# Substitutions in a minibinder against a DUF3870 protein

The target is a bacterial DUF3870 domain-containing protein.

Target sequence: MATKRKNPLGGGKMKPAKDVIYVVGHARLPSETTAKQVYEILSLGLALDRETKRILEVSCTTLPPYGNEFIRELLLGKKIDEDFKTIGEEIRSHYICRTRNALLAALEDLLKRLREHEKRT

Starting binder: SASDFKKLMKRIKDFMKAIISGSITDIDDPEKGYDKFYDNFDRVSDALYAELADGGGISESEIEEIFALEDQAFDKLFDAFILIQEKYLKQQ

Computed backbone of the complex, before any changes:
């Protein structure tokens, strides 16, 4: 098979929206091209199983191409709330990049948004 | 401008060292410490790019020190955030 690499969660279509929520965390990145002309925003998006909070899909802006896949492999299958410490430790140990802190900040922002959503429901 | 840059860098380094030593993370709300750190990070980035645009003489060792302090301060605040989340999960 030409592409044996599949999404670890089974690929194809996502679960119906009823069982899945999509949460996005944001953090600023300083622009290295010119002072203060444009701040880039790192956006970390997670598709979560509504009941278990298990990470079903990962996407992140502004990472290098392999970096996006690498972070995805670190996070897939973990529970964003229960495994938050492990997720943070994996990133700090394995993601050696100037965008590391922005990624961690986006994770914090994402969890805050999830908690705010849970308080309303 | 060079004098202002050095003053700003010293204040930011001192702030990051205070986070690292635990002087600030003893507050009841580590998220406020994080927000204050993030605001200072933006100011560091602005000051660094302004100095580079002016052809300033920031040394490689100063850049490395700033980034090392930044990483350590983020780690400290991230650990505090983890503790808040663990407490939240216990109350569920």
């Amino acid at each position: 098979m030409a592409t044996k690499r599949k999404n670890p969660l089974g690929g194809g279509k996502m679960k119906p929206a009823k069982d899945v929520i999509y949460v996005v965390g944001h953090a600023r990145l300083p622009s290295e091209t010119t002072a203060k002309q444009v701040y880039e925003i790192l956006s970390l998006g997670l598709a979560l199983d509504r009941e278990t909070k298990r990470i079903l899909e990962v996407s992140c802006t502004t990472l290098p191409p392999y970096g996006n896949e690498f972070i995805r492999e670190l996070l897939l299958g973990k529970k964003i709330d229960e495994d938050f410490k492990t997720i943070g430790e994996e990133i700090r140990s394995h993601y050696i990049c100037r965008t590391r802190n922005a990624l961690l900040a986006a994770l914090e922002d994402l969890l805050k948004r999830l908690r705010e959503h849970e308080k309303r429901t | 401008s060079a004098s202002d840059f050095k003053k700003l860098m010293k204040r930011i380094k001192d702030f990051m060292k205070a986070i690292i030593s635990g002087s600030i993370t003893d507050i009841d709300d580590p998220e406020k410490g994080y927000d204050k750190f993030y605001d200072n990070f933006d100011r560091v980035s602005d000051a660094l790019y302004a100095e580079l645009a002016d052809g300033g003489g920031i040394s490689e060792s100063e850049i490395e020190e700033i980034f090392a302090l930044e990483d350590q301060a983020f780690d400290k605040l991230f650990d505090a955030f983890i503790l808040i989340q663990e407490k939240y999960l216990k109350q569920q």

All structures and effects on binding described here are a prediction model's estimates, and none has been measured.

## The acidic residues of helices 2 and 3

Trial 1 is D42→N in binder helix 2, where the aspartate only grazes target R28 and Y39. Once D42→N is in the sequence, affinity is predicted to be higher. The asparagine has no lasting contact with the target, so the contacts leave the gain unexplained. N42 joins the working design.

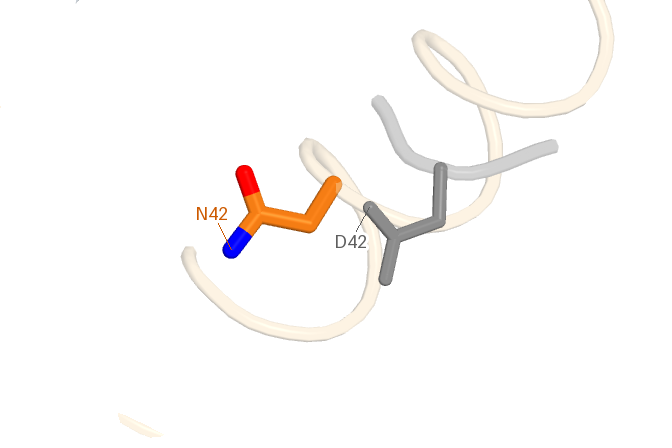
D42→N, with no target residue near enough to draw; close-ups show old side chains in gray, new ones in orange and target residues in blue. In every panel, a dashed line is a polar contact in that particular model; the text follows the consensus of the predictions, so the two can differ.

Trial 2 is D75→Q + I82→L + Q92→R. In helix 3, D75 forms salt bridges with target R92 and R100, and I82 rests against target F84 and K85; the binder's terminal Q92 brushes target E118. The combination likely makes a far looser binder than the working design, with no reliable model of the complex. Neutralizing an acid held between arginines is a plausible cause, but no substitution here is tested alone.

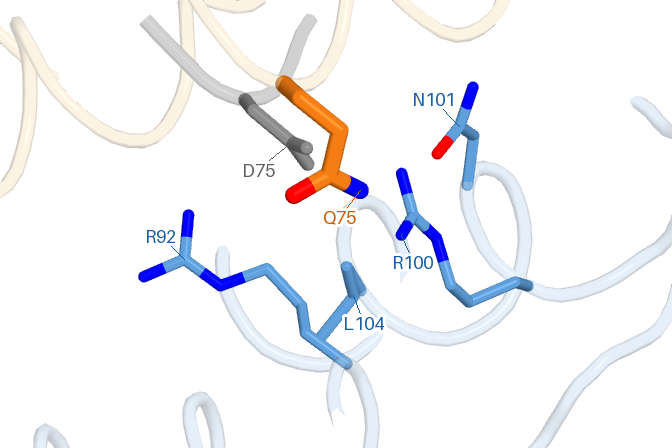
D75→Q beside target R92, R100, N101 and L104.

Trial 3 is E70→D + D75→Q + D79→E, all in helix 3. E70 lightly touches target N101, D75 pairs with the arginines just described, and D79 also pairs with target R92. The variant's computed affinity is far lower, and its placement is uncertain. D75→Q again has company, so its share of the loss is unknown.

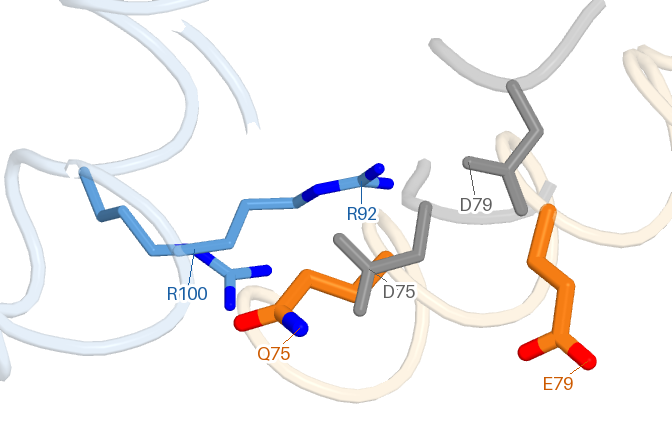
D75→Q and D79→E with target R92 and R100.

## The edges of the interface and the arginine patch

Trial 4 is Y88→W, near the end of helix 3, where the tyrosine lies against target R115. The predicted effect on binding is negative. Tryptophan still meets R115, but the binder shifts: its Y34 loses a hydrogen bond to target E108, its Y49 leaves target P30, and other contacts form. In this setting, the larger ring may be accommodated at a cost elsewhere.

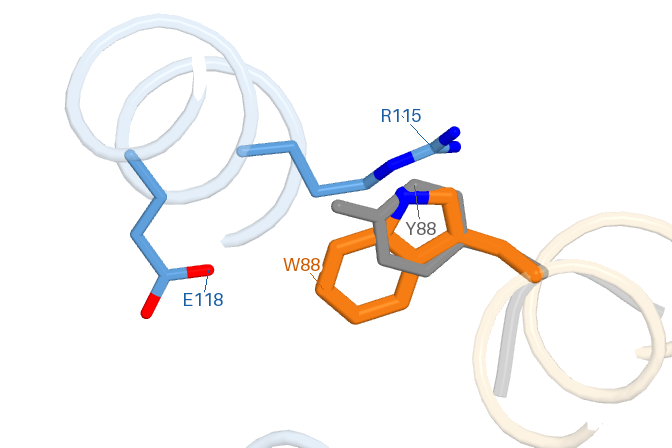
Y88→W with target R115 and E118.

Trial 5 is L52→A, at a helix 2 position with no persistent target contact. With alanine in place, affinity is expected to be lower. It makes no contact either, yet binder Y49 moves from target P30 to E32 and binder F74 leaves target A105. The leucine may help indirectly, by supporting the binder's own packing.

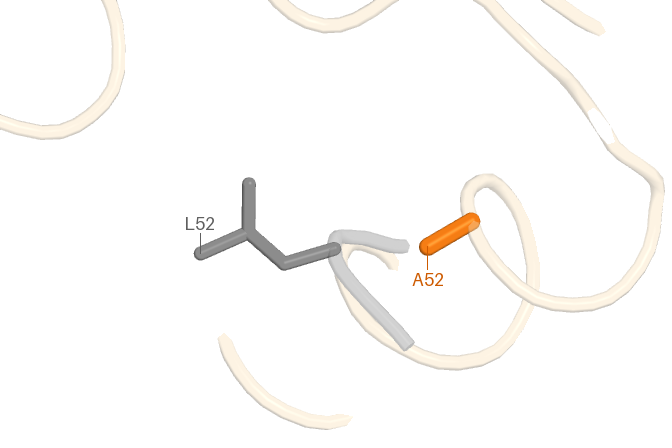
L52→A, with no target residue close enough to be shown.

Trial 6 isolates D79→E, lengthening an acid that pairs with target R92. This likely makes a looser binder than the working design. The salt bridge survives, although a backbone hydrogen bond between binder D75 and R92 disappears. Charge alone seems insufficient here, and the shorter aspartate may hold the arginine in a better position.

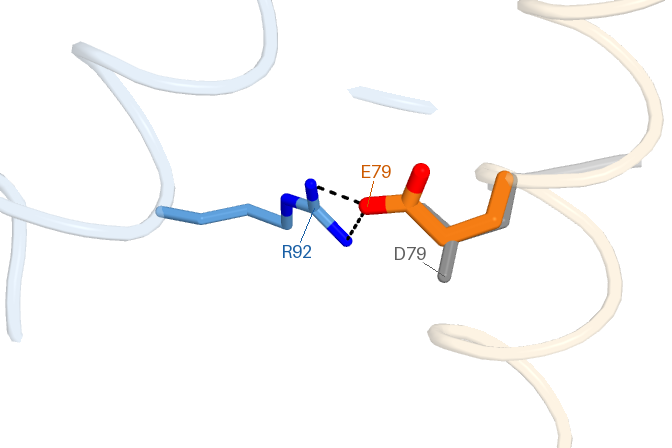
D79→E beside target R92.

Trial 7, D79→Y, puts an aromatic ring in place of that same partner of target R92. The modelled affinity is far lower, and no dependable binding arrangement emerges. Tyrosine adds bulk and removes the charge, so both trials at this position suggest a preference for a short acid.

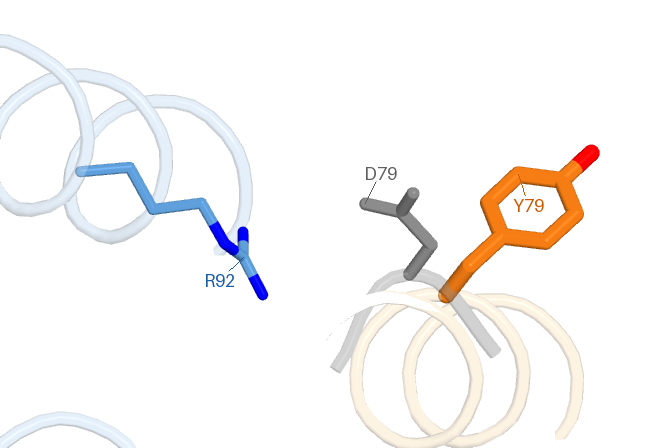
D79→Y beside target R92.

## Along helix 3

Trial 8 is E70→P, replacing the glutamate that skims target N101. The predicted effect on binding is strongly negative, and the model cannot place the binder with confidence. Proline lacks the amide hydrogen needed for helical hydrogen bonding, so it may distort helix 3 just ahead of the interface residues D71, F74 and D75.

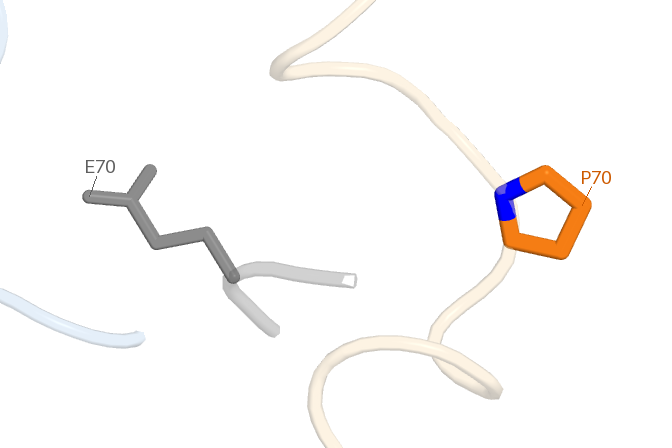
E70→P, with no target residue within drawing range.

Trial 9 is D71→S + Y88→T + L89→H. D71 hydrogen-bonds to target N101, Y88 leans on target R115, and L89 sits against target D81. Once these are in the sequence, affinity is predicted to be much lower, with no trustworthy complex. Widely separated contact points change together, and the loss cannot be assigned to any one of them.

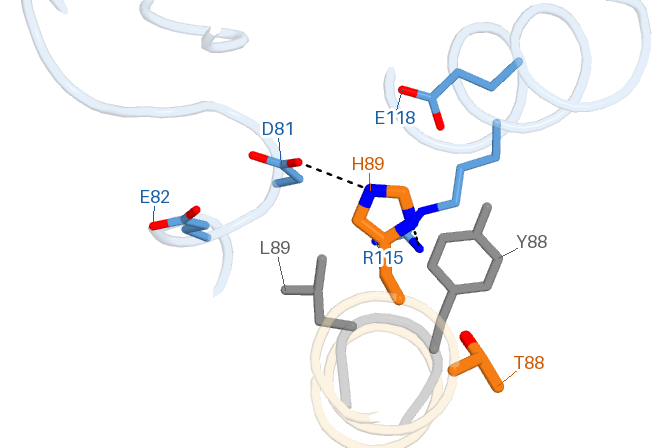
Y88→T and L89→H with target D81, E82, R115 and E118.

Trial 10 tests E70→D alone, shortening the side chain at the fringe of target N101. It likely makes a much looser binder, again without a well-defined placement. So faint a contact hardly explains this. Aspartate, like proline, favors helices less than glutamate does, so both results may reflect a need for a stable helix 3. This substitution could also account for trial 3 without any contribution from D75→Q.

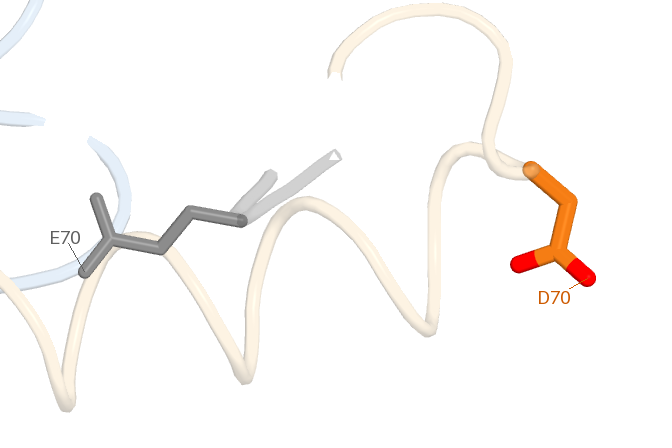
E70→D, with no target residue near enough to appear.

Trial 11, Y88→F, removes the hydroxyl from the ring facing target R115. The variant's predicted affinity is lower than that of the working design. The ring stays on R115 and binder L89 gains target E82, while the backbone hydrogen bond between binder D75 and target R92 is lost. A partly polar ring may suit this charged neighborhood, though no specific hydroxyl contact explains the result.

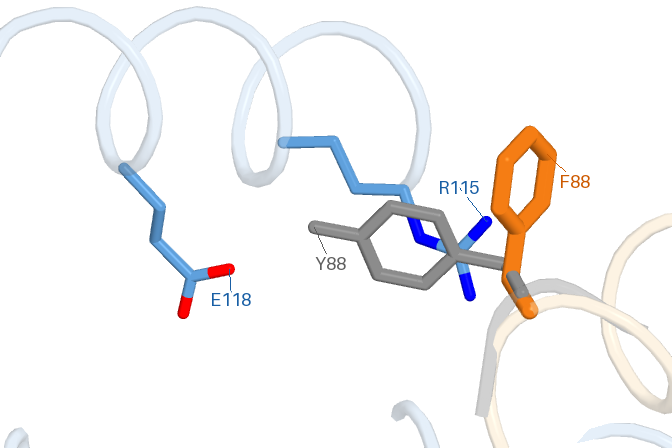
Y88→F with target R115 and E118.

Trial 12 is F67→L, early in helix 3, where the ring lies against R98 in a target loop. The computed effect on binding is roughly neutral. Leucine no longer keeps hold of R98, which suggests that this contact contributes little. The working design retains F67.

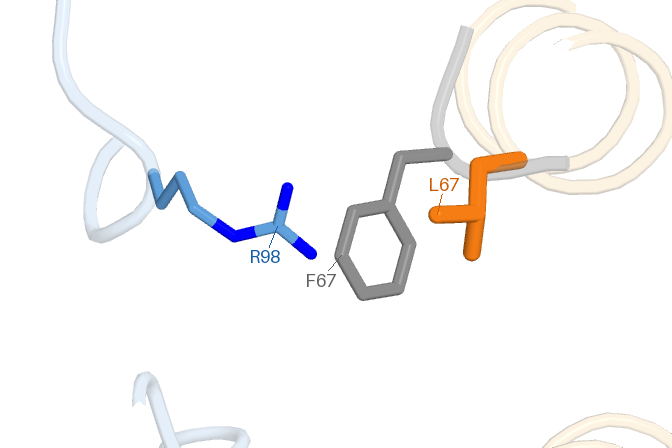
F67→L near target R98.

Trial 13 is F81→Y. This phenylalanine nestles among target F84, E108, L111 and K112. With the hydroxyl added, affinity is expected to be far lower. Tyrosine keeps F84 and E108 but loses L111 and K112. The site seems closely fitted to phenylalanine, and a polar tip may be hard to bury there.

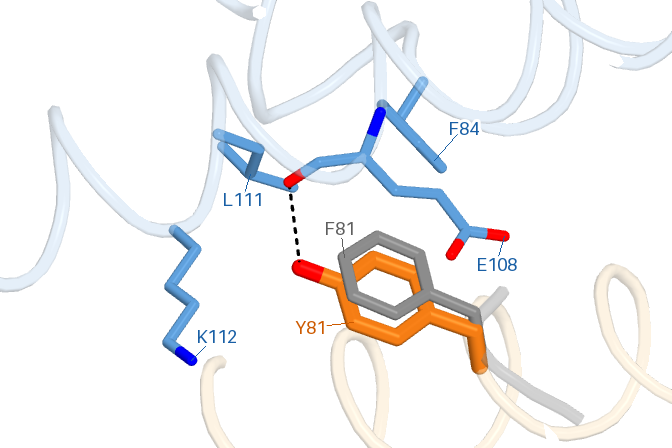
F81→Y among target F84, E108, L111 and K112.

## Helix 2 and the start of helix 3

Trial 14 is D35→E + F37→S + I63→K. In helix 2, D35 forms a salt bridge with target K112; neither F37 nor I63, in helix 3, is in regular contact with the target. Together they likely make a tighter binder, and all three enter the working design. K63 forms a salt bridge with E32 in a target loop, while E35 and S37 show no steady contact. The new charge pair is an appealing explanation, but it is not isolated. The backbone hydrogen bond between binder D75 and target R92 vanishes here too, so its loss need not be harmful.

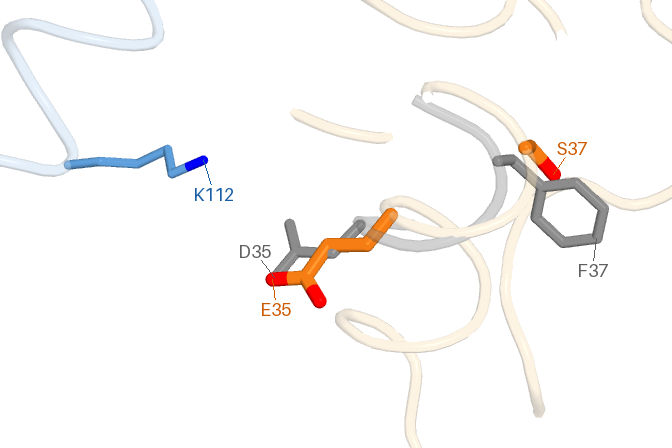
D35→E and F37→S with target K112.

Trial 15 is Y38→K in helix 2, where the tyrosine now only brushes target A105. The variant's modelled affinity is higher, and K38 is carried forward. The lysine forms a salt bridge with target E108. Its long, positively charged side chain probably turns a marginal position into a useful partner for that acid.

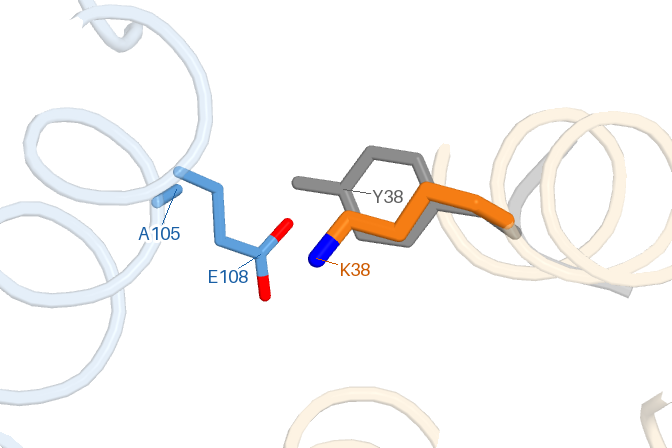
Y38→K with target A105 and E108.

## The aromatic residues of helix 3

Trial 16 returns to Y88→W in the updated working design, where the tyrosine still rests on target R115. The predicted effect on binding is about neutral, and Y88 stays. Tryptophan keeps the R115 contact, this time without the shift seen in trial 4. The cost of the larger ring apparently depends on the rest of the binder.

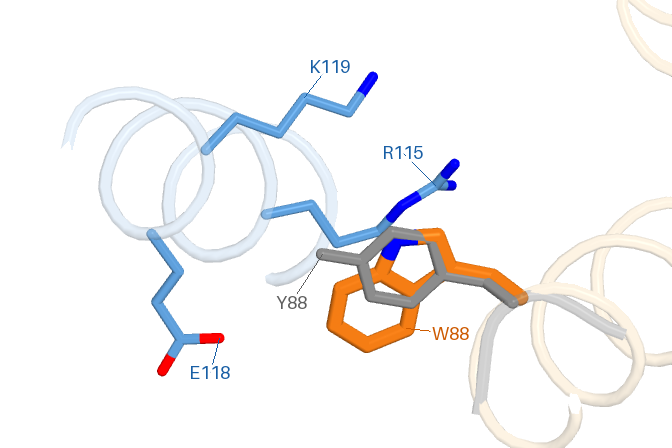
Y88→W with target R115, E118 and K119.

Trial 17 is D4→A + F81→I + Q85→Y. D4, in helix 1, has no settled target contact; F81 occupies its site among target F84, E108, L111 and K112; and Q85 touches target L111 and hydrogen-bonds to R115. Once these are in the sequence, affinity is predicted to be lower. I81 retains only E108, while Y85 spreads across F84, L111 and R115 without the hydrogen bond. Like charges also draw close, binder E35 to target E108 and binder K38 to target K112. Poorer packing and repulsion may both contribute.

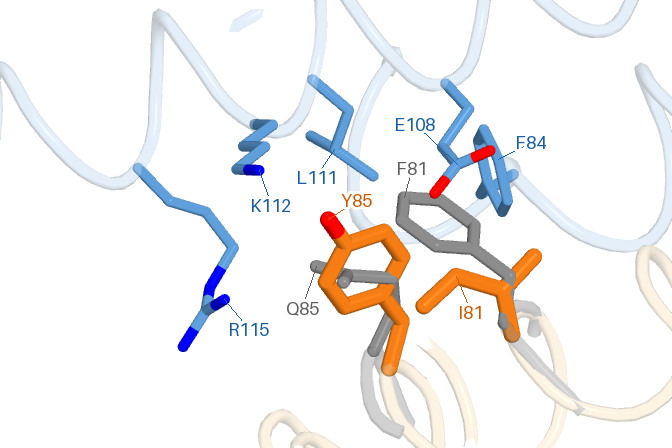
F81→I and Q85→Y with target F84, E108, L111, K112 and R115.

Trial 18, F67→Y, adds a hydroxyl to the ring beside target R98. This likely makes the binder neither tighter nor looser, and it is not adopted. Tyrosine keeps R98 and adds a hydrogen bond to target E32. As with leucine, a change in contacts here seems to matter little.

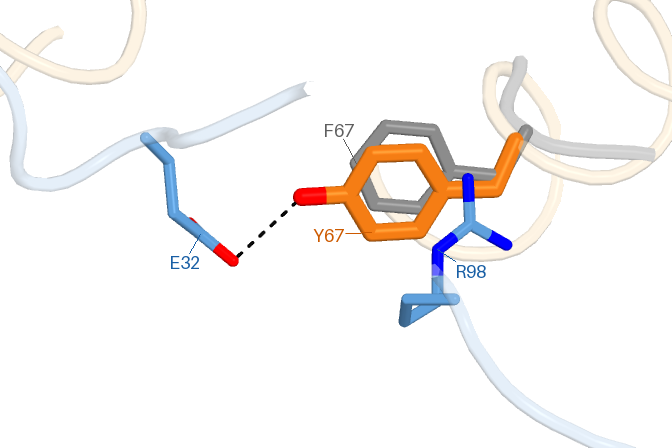
F67→Y with target E32 and R98.

Trial 19 tests F81→I alone, replacing the ring enclosed by target F84, E108, L111 and K112. The computed affinity is far lower. Isoleucine loses L111 and K112, as tyrosine did, and binder K38 again approaches the like-charged K112. Hydrophobicity is apparently insufficient without phenylalanine's shape. The milder loss in trial 17 hints that Y85 partly covered the vacated surface, although D4→A was also present.

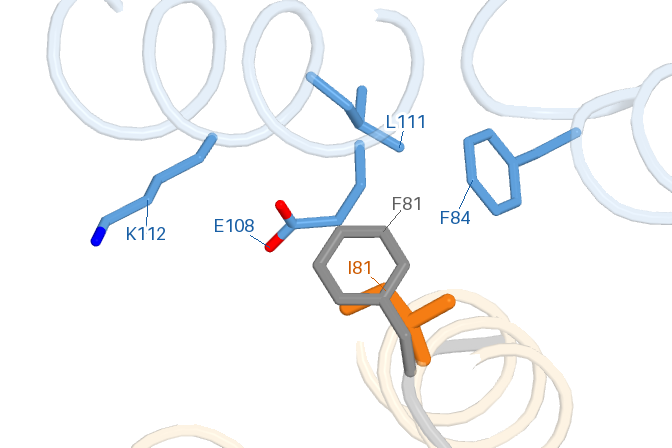
F81→I among target F84, E108, L111 and K112.

## The interface as a whole

The best design overall comes from trial 15 and carries D35→E + F37→S + Y38→K + D42→N + I63→K. It is predicted to bind far better than the starting binder, with a confidently modelled interface.

Final binder: SASDFKKLMKRIKDFMKAIISGSITDIDDPEKGYEKSKDNFNRVSDALYAELADGGGISESEKEEIFALEDQAFDKLFDAFILIQEKYLKQQ

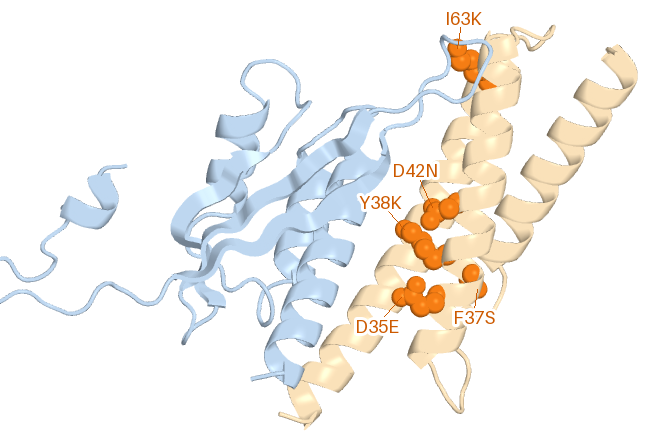
The final complex, with the target in pale blue, the binder in pale orange and side chains that differ from the start as orange spheres.

The predictions favor a hydrophobic core on binder helix 3, where F74, F78, F81 and I82 cover the target surface around F84, L104, A105 and L111. The evidence is clearest at position 81, which prefers phenylalanine to both tyrosine and isoleucine. Nearby, Q85 hydrogen-bonds to target R115, and tyrosine at 88 is not bettered by either alternative ring.

Around that core, the predictions favor complementary charges. Binder D75 and D79 meet target R92, with D75 also reaching R100, and position 79 does best as aspartate. K38 pairs with target E108, K63 with E32 and D46 with R28, and in the final model E35 pairs with K112. Of these last pairs, only the one at position 38 has the support of a single substitution. Position 42 prefers asparagine to aspartate, while 67 tolerates leucine or tyrosine.

The changes to avoid, according to the predictions, are reshaping F81, enlarging or neutralizing D79, trimming L52 to alanine and putting poor helix formers at position 70. The last two show that a residue can matter even when it has little contact with the target.